# Swaps at the binder interface of a phage-related protein from *Erwinia billingiae*

The target is a putative phage-related protein from *Erwinia billingiae*; the sequence may be one domain of it.

Target sequence: MVFNDLERYRTKKIVEQFVELHRPPVSIRSLVDITYAIAGQTVELIEIRPSLGNKYSFAKIVYVRTKDVWMVYRTDSRANWRPYDVARTLEAALRMIGTDARECFFG

Starting binder, the first parent: MESPEERERRLRRAKRVLRRQLRAGYVYWREVMEYFNMSVEEFGEVLERALREHREEMERERREEGQ

The two are predicted to dock like this:
Amino acid sequence: MVFNDLERYRTKKIVEQFVELHRPPVSIRSLVDITYAIAGQTVELIEIRPSLGNKYSFAKIVYVRTKDVWMVYRTDSRANWRPYDVARTLEAALRMIGTDARECFFG
Amino acid sequence: MESPEERERRLRRAKRVLRRQLRAGYVYWREVMEYFNMSVEEFGEVLERALREHREEMERERREEGQ
């Protein structure tokens, strides 16, 4: 299952706005930054370390078309995905990640 | 205000935390910067050193495993 063109466009715009809001200051982005990837109906939020050439996916948001919900996952200490919560919209899923009430995503 | 010695201790502590986070595979950069009350300039210097030391440590461990 994949997003159609309109769904992908909307998803991209929403996620880009979230990422821009949470990016580190420009002067340290060569050391650590945040980006995203969209594949199928999944959005991954990714921390990158350009100077080391590695990355770490810290959140995953999966659209479940049959239930019309977005499943939110966090990464545990062993880099495995764990269910975090469910949201009715992508914006709500991102809002709960950004709020980070349980200190799972930004610490 | 904060003395130069207190500042050096604060930055060393921040670096140690960043080194531990790098070993675990992630960096909570915003939390570290806020907790240690670091300016962006201070954080950039400390993070750069932490990343360099992490790379050197990983390289040393790789050579030792090959022996």
């Amino acid at each position: 299952m994949v997003f159609n063109d309109l769904e992908r466009y909307r998803t991209k715009k929403i996620v880009e706005q979230f990422v821009e809001l949470h990016r580190p200051p420009v002067s340290i982005r060569s050391l650590v930054d945040i980006t995203y990837a969209i594949a199928g109906q999944t959005v991954e939020l990714i921390e990158i370390r350009p100077s080391l050439g590695n990355k770490y996916s810290f959140a995953k948001i999966v659209y479940v078309r049959t239930k019309d919900v977005w499943m939110v996952y966090r990464t545990d200490s062993r880099a495995n995905w764990r269910p975090y919560d469910v949201a009715r919209t992508l914006e709500a899923a991102l809002r709960m990640i950004g709020t980070d009430a349980r200190e799972c995503f930004f610490g | 205000m904060e003395s130069p010695e207190e500042r050096e201790r604060r930055l060393r502590r921040a670096k140690r935390v960043l080194r531990r986070q790098l070993r675990a595979g992630y960096v909570y950069w915003r939390e570290v910067m806020e907790y240690f009350n670091m300016s962006v300039e201070e954080f950039g210097e400390v993070l750069e050193r932490a990343l360099r030391e992490h790379r050197e440590e990983m390289e040393r461990e790789r050579r030792e495993e090959g022996q």

Both the structures and the effects on binding described here are computed, not measured: each effect is a call based on how a structure prediction model scored the interface.

## W29A

This swap is predicted to impair binding severely, so the starting design remains the parent. W29 sits in the binder's second helix, where its broad aromatic side chain lies against R23, P24, P25 and V32 of the target. With alanine there, the model no longer settles on a reliable placement for the binder. A likely reason is size: alanine is far too small to cover the greasy surface that tryptophan covers.

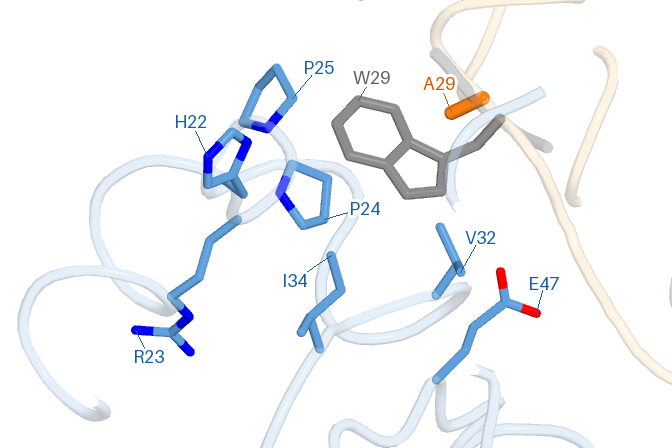
W29A laid onto the earlier design's pose, near target residues R23, P24, P25 and V32; the old side chain is gray, the new one orange and the target's residues blue. Each close-up shows one of several predicted models, with close polar atoms joined by dashes; the discussion ignores those that don't recur across predictions.

## L22F

Binding is predicted to be strongly impaired, and the parent is unchanged. L22 is in the binder's first helix and only grazes the target, at L52. Once phenylalanine replaces it, the predicted complex loses its defined arrangement. So small a contact cannot explain so large an effect. One possibility is that the bulkier ring does not fit where leucine does, but the contacts do not show this.

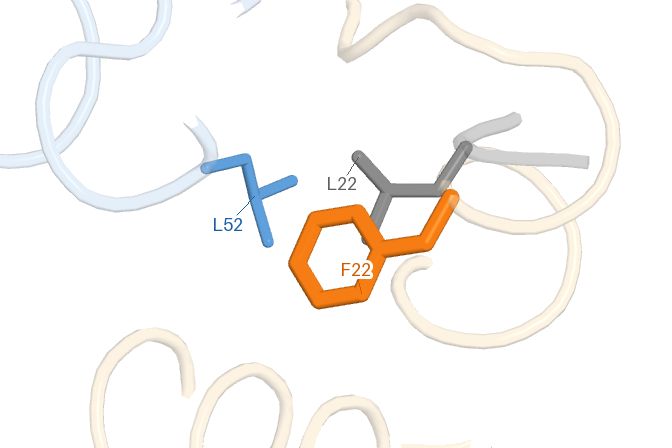
L22F in the binder's first helix, with target residue L52.

## V27I

Here the swap is predicted to improve binding, and the design carrying I27 becomes the new parent. Residue 27 is in the binder's loop between the first two helices, and its backbone hydrogen-bonds to the target's E47. That bond survives the swap, while the isoleucine side chain now also rests against the target's R49. Elsewhere, the binder's R30 loses its hydrogen bond to the target's H22. The slightly larger side chain probably helps by covering more of the target, enough to outweigh that loss.

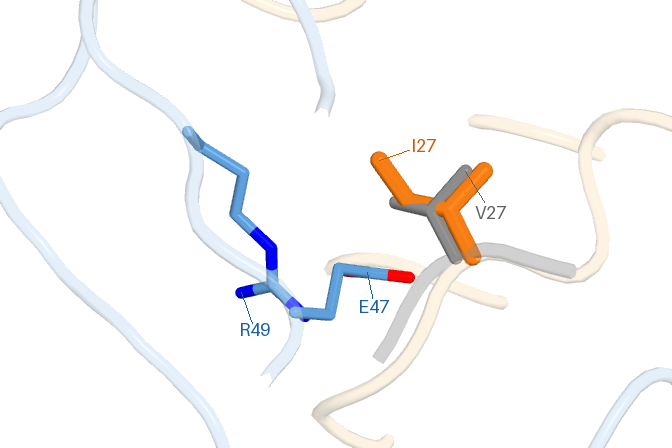
V27I in the binder's loop, with target residues E47 and R49.

## V17A

Trimming this side chain is predicted to impair binding, and the I27 design stays the parent. V17 lies in the binder's first helix and has no steady contact with the target, either as valine or as alanine. The interface contacts therefore do not explain the result. Valine may instead support the binder's own fold, since alanine offers less hydrophobic surface, but that is only an inference.

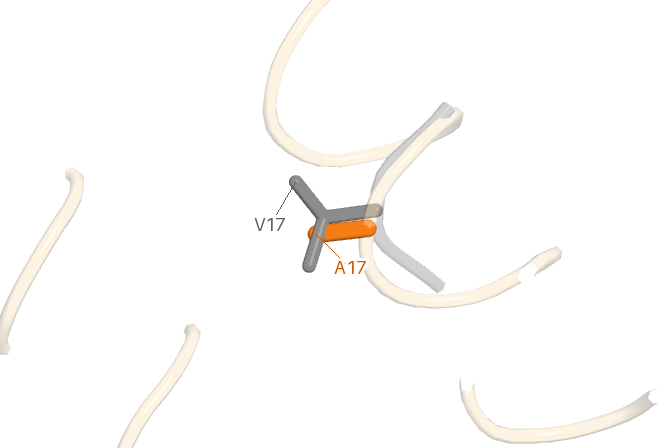
V17A in the binder's first helix, with no target residue close enough to be drawn.

## Y26E

This one is predicted to impair binding severely, and the parent is kept. Y26 is in the binder's loop, next to I27, with its ring against the target's Y56. Glutamate in its place leaves the model without a dependable binding arrangement. The probable problem is polarity: a charged side chain is poorly suited to a spot where the parent sets one aromatic ring against another.

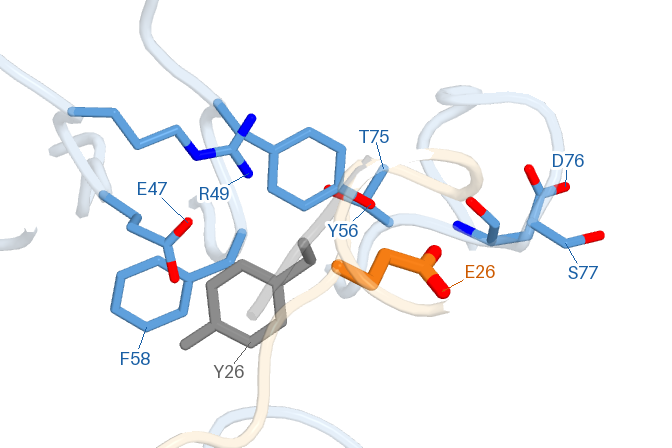
Y26E laid onto the earlier design's pose, near target residues E47, R49, Y56 and F58.

## E5G

Predicted binding is about the same after this swap, and the parent carries on unchanged. E5 is near the start of the binder's first helix and has no steady contact with the target. Glycine has none either. With nothing gained or lost at the interface, a neutral result is what one would expect.

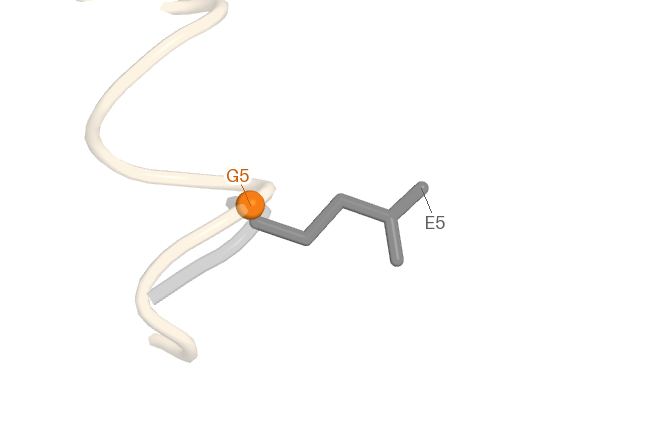
E5G near the start of the binder's first helix, with no target residue close enough to be drawn.

## Y26F

Back in the loop, this swap is predicted to leave binding much as it was, so tyrosine stays in the parent. Y26 touches only the target's Y56, whereas F26 reaches E47, Y56 and F58. The two side chains differ by a single hydroxyl group, which suggests that the hydroxyl matters little here. The wider set of contacts brings no clear predicted gain.

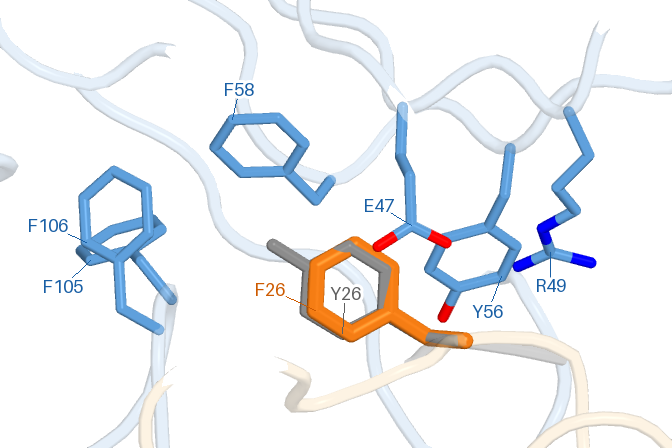
Y26F in the binder's loop, with target residues E47, R49, Y56 and F58 among those nearby.

## H54Y

The effect on binding is predicted to be negligible, and the parent keeps its histidine. H54 is in the binder's third helix, where it makes only a marginal contact with the target's L52. Tyrosine lies more fully against that leucine. One extra contact at this position is apparently not enough to shift the prediction.

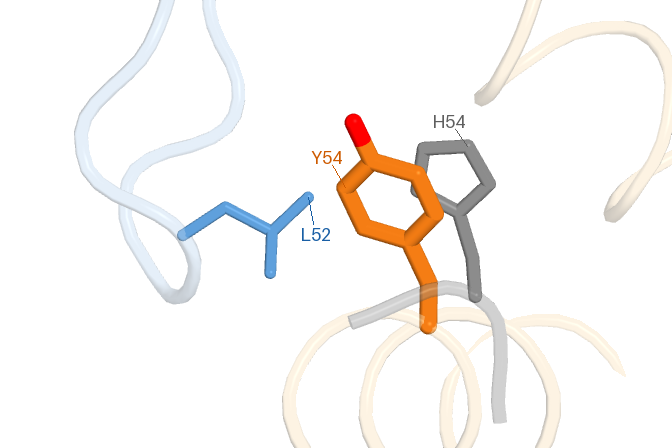
H54Y in the binder's third helix, with target residue L52.

## Y26I

With isoleucine at position 26, binding is predicted to improve, and the parent now carries I26 and I27 together. The tyrosine touched only the target's Y56; I26 meets E47, Y56 and F58. An aliphatic side chain suits a patch that includes two aromatic residues, which may be part of the reason. Yet F26 reached the same three residues without a clear change, so the contacts alone do not explain why isoleucine does better.

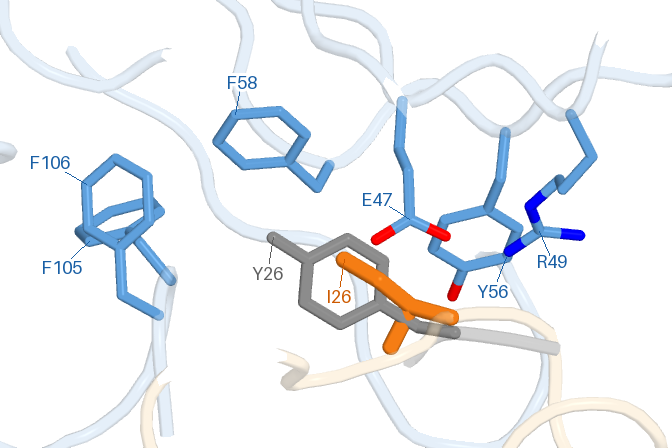
Y26I in the binder's loop, with target residues E47, R49, Y56 and F58 among those nearby.

## Y28N

This swap is predicted to impair binding, and the I26/I27 design remains the parent. Y28 is at the end of the same loop and lies against the last stretch of the target chain: F105, F106 and G107. Asparagine still touches F106 and G107 but loses F105. It is smaller, more polar and not aromatic, so it probably makes a poorer partner for two phenylalanines.

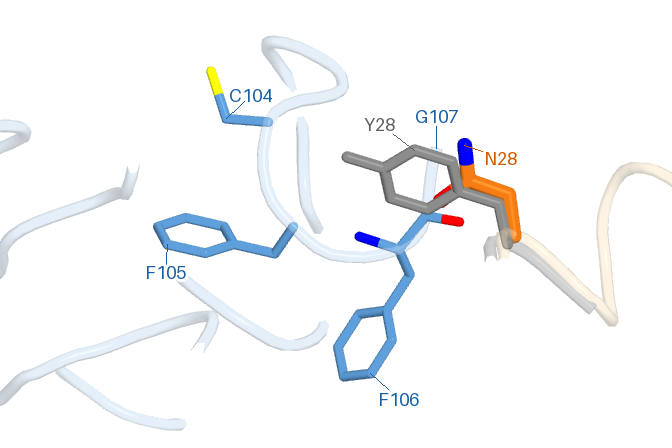
Y28N in the binder's loop, with target residues C104, F105, F106 and G107.

## G44K

Lysine here is predicted to make no clear difference to binding, and glycine stays in the parent. G44 is in the binder's third helix, just brushing the target's I28 and L31. K44 rests against I28 more firmly. The long carbon chain of lysine can make such a contact, but its charged end gains little from a hydrophobic neighbor, which may be why the two designs come out level.

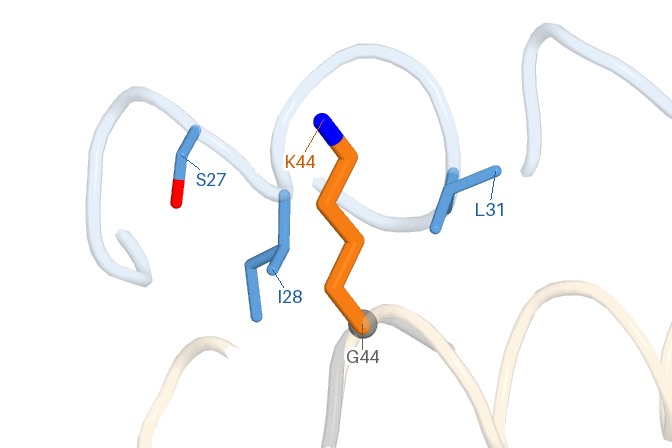
G44K in the binder's third helix, with target residues S27, I28 and L31.

## G44M

A second swap at the same glycine, this one is predicted to impair binding, and the parent stands. M44 does make new contacts, with the target's S27 and I28. At the same time, V40, one turn earlier in the binder's third helix, loses its contact with the target's P25. The methionine may be crowding that part of the interface, so that a local gain costs more than it brings.

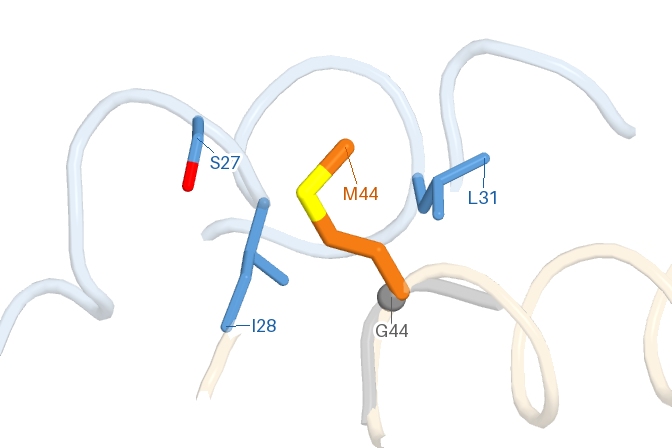
G44M in the binder's third helix, with target residues S27, I28 and L31.

## W29V

Binding is predicted to be severely impaired, and the parent keeps its tryptophan. As before, W29 covers R23, P24, P25 and V32 of the target from the binder's second helix. Valine is hydrophobic too, but with it the model again finds no trustworthy placement. Like alanine, valine is much smaller than tryptophan, so hydrophobic character without size seems insufficient here.

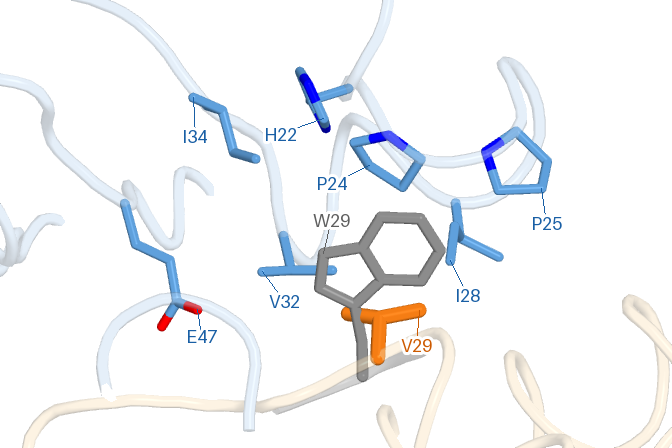
W29V laid onto the earlier design's pose, near target residues H22, P24, P25 and V32.

## L47M

This swap is predicted to impair binding, so L47 stays in the parent. L47 sits in the binder's third helix against the target's L31 and V32; M47 keeps L31 and loses V32. Other binder residues gain contacts: I27 with the target's R49, R30 with the backbone of H22, and H54 with L52. These do not make up the difference. Methionine is hydrophobic but more flexible than leucine, and may fill this spot less well.

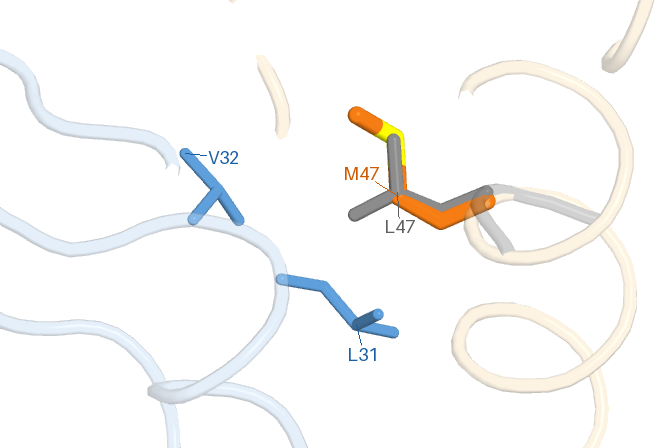
L47M in the binder's third helix, with target residues L31 and V32.

## I26D

Aspartate at this loop position is predicted to impair binding severely, and the parent is retained. I26 touches the target's E47, Y56 and F58, and with D26 the model can no longer place the binder with any certainty. A negative charge is a poor match for the two aromatic residues, and it would also sit near the negatively charged E47. Glutamate at this position had a similarly severe predicted effect.

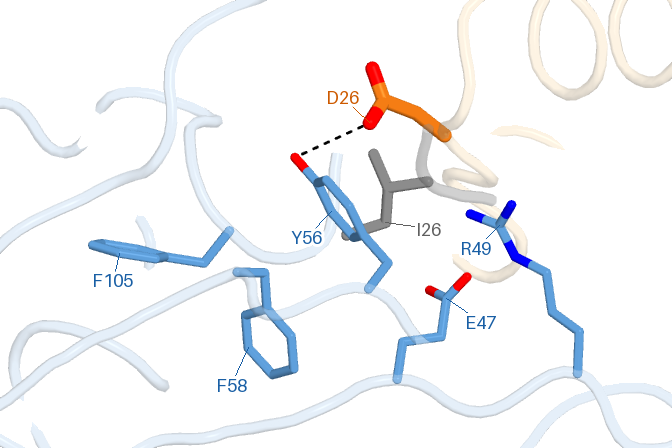
I26D in the binder's loop, with target residues E47, R49, Y56 and F58 among those nearby.

## L47Q

Glutamine here is predicted to impair binding severely, and the parent does not change. The leucine it replaces lies against L31 and V32 of the target, both purely hydrophobic. With Q47, no consistent arrangement of the complex emerges. Glutamine is not much different in size from leucine or methionine, so its polar end is the likelier problem.

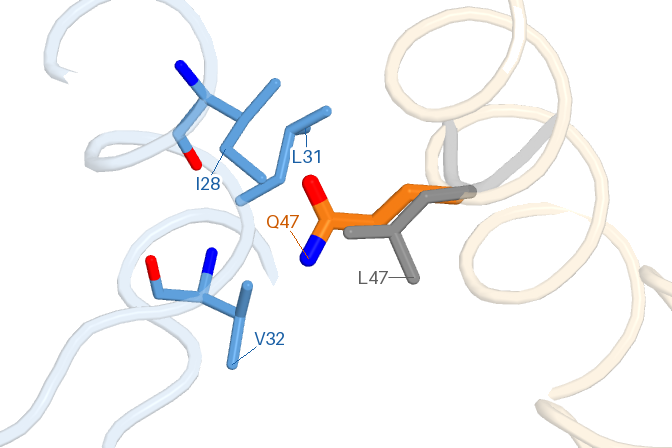
L47Q laid onto the earlier design's pose, near target residues I28, L31 and V32.

## E31R

This charge reversal is predicted to improve binding, and the new parent carries I26, I27 and R31. E31 is in the binder's second helix, resting against G107, the last residue of the target sequence. R31 keeps that contact and adds a hydrogen bond from its side chain to the backbone of G107. The extra bond is the plainest explanation for the predicted gain.

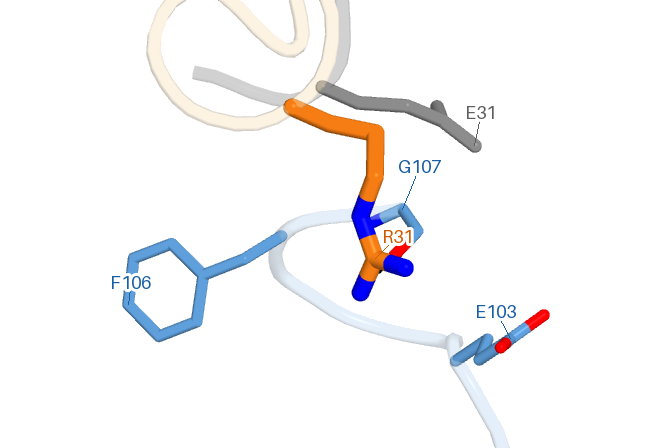
E31R in the binder's second helix, with target residues E103, F106 and G107.

## V40I

The swap is predicted to leave binding about the same, and V40 stays in the parent. This residue of the binder's third helix touches the target's P25. Isoleucine keeps that contact and adds one with I28. The larger side chain is evidently tolerated, but the contacts do not show why the addition brings no clear benefit.

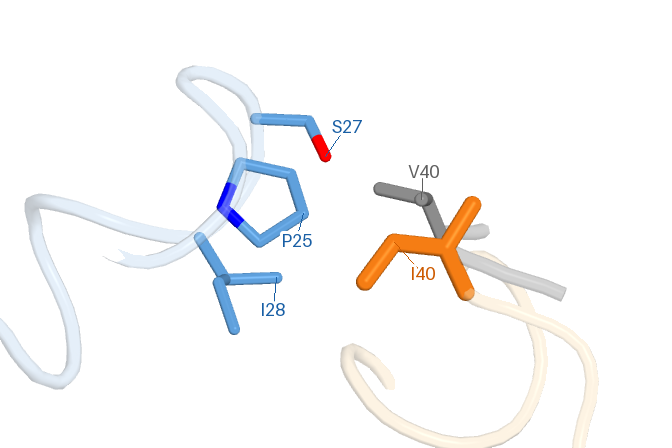
V40I in the binder's third helix, with target residues P25, S27 and I28.

## G25N

Replacing this glycine is predicted to impair binding severely, and the parent is not replaced. G25 opens the binder's loop, and its backbone hydrogen-bonds to the target's R49. With asparagine there, the model gives no reliable complex in which to look for that bond. Glycine has no side chain, so a likely reason is that the added bulk, or the loss of glycine's flexibility, disturbs the loop.

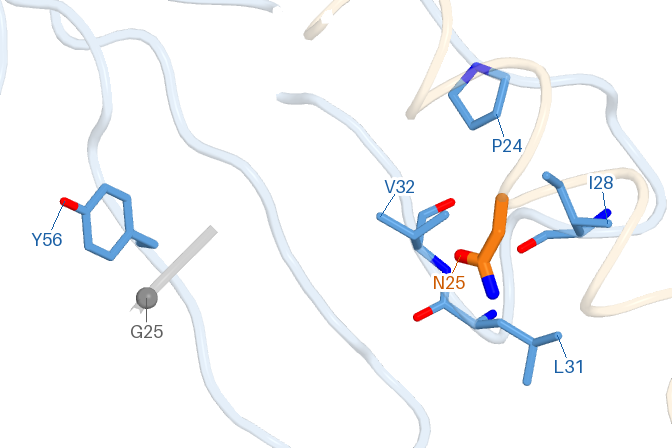
G25N laid onto the earlier design's pose, near target residues P24, L31, V32 and Y56.

## The best design

The best design is the starting sequence with Y26I/V27I/E31R, and its binding is predicted to be far better than that of the start.

Final sequence: MESPEERERRLRRAKRVLRRQLRAGIIYWRRVMEYFNMSVEEFGEVLERALREHREEMERERREEGQ

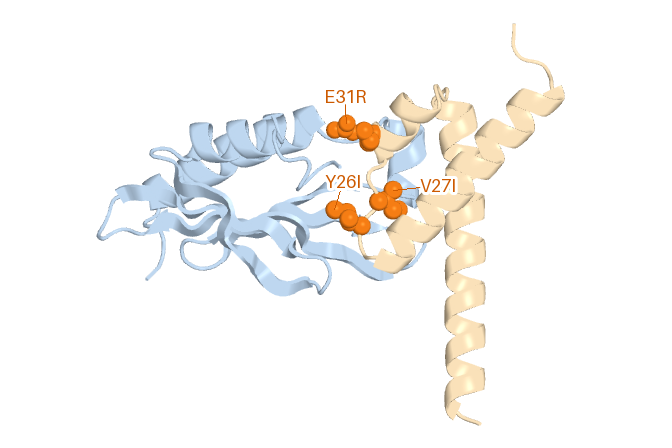
The whole final complex, with the target in pale blue, the binder in pale orange and the side chains that differ from the start as orange spheres.

## What this target wants from a binder

The predictions favor a binder that meets three neighboring areas of the target.

The first is the strand surface around E47, R49, Y56 and F58, which the binder's loop covers. Position 26 calls for an uncharged, hydrophobic side chain: isoleucine does best, tyrosine and phenylalanine are acceptable, and both acids are strongly disfavored. At position 27, isoleucine is favored over valine. Position 25 is best left as glycine, though asparagine is the only alternative tried.

The second is the end of the target chain, from F105 to G107. Tyrosine at position 28 is preferred to asparagine, and arginine at position 31 is preferred to glutamate, probably because it can hydrogen-bond to the backbone of G107.

The third is the hydrophobic surface formed by P24, P25, I28, L31, V32 and L52. Tryptophan at position 29 appears essential among the residues tried, since alanine and valine both fail in the model. Position 47 wants leucine: methionine is predicted to be worse and glutamine much worse. Position 40 accepts valine or isoleucine. At position 44, glycine and lysine come out level, while methionine is disfavored. F43 and L51 also touch this surface but were never varied, so their importance is untested.

Two cautions follow. More contacts do not guarantee a better prediction, as Y26F, H54Y, V40I and G44M show. And residues with little or no contact can still matter: L22F and V17A are both predicted to do harm, for reasons the interface does not reveal.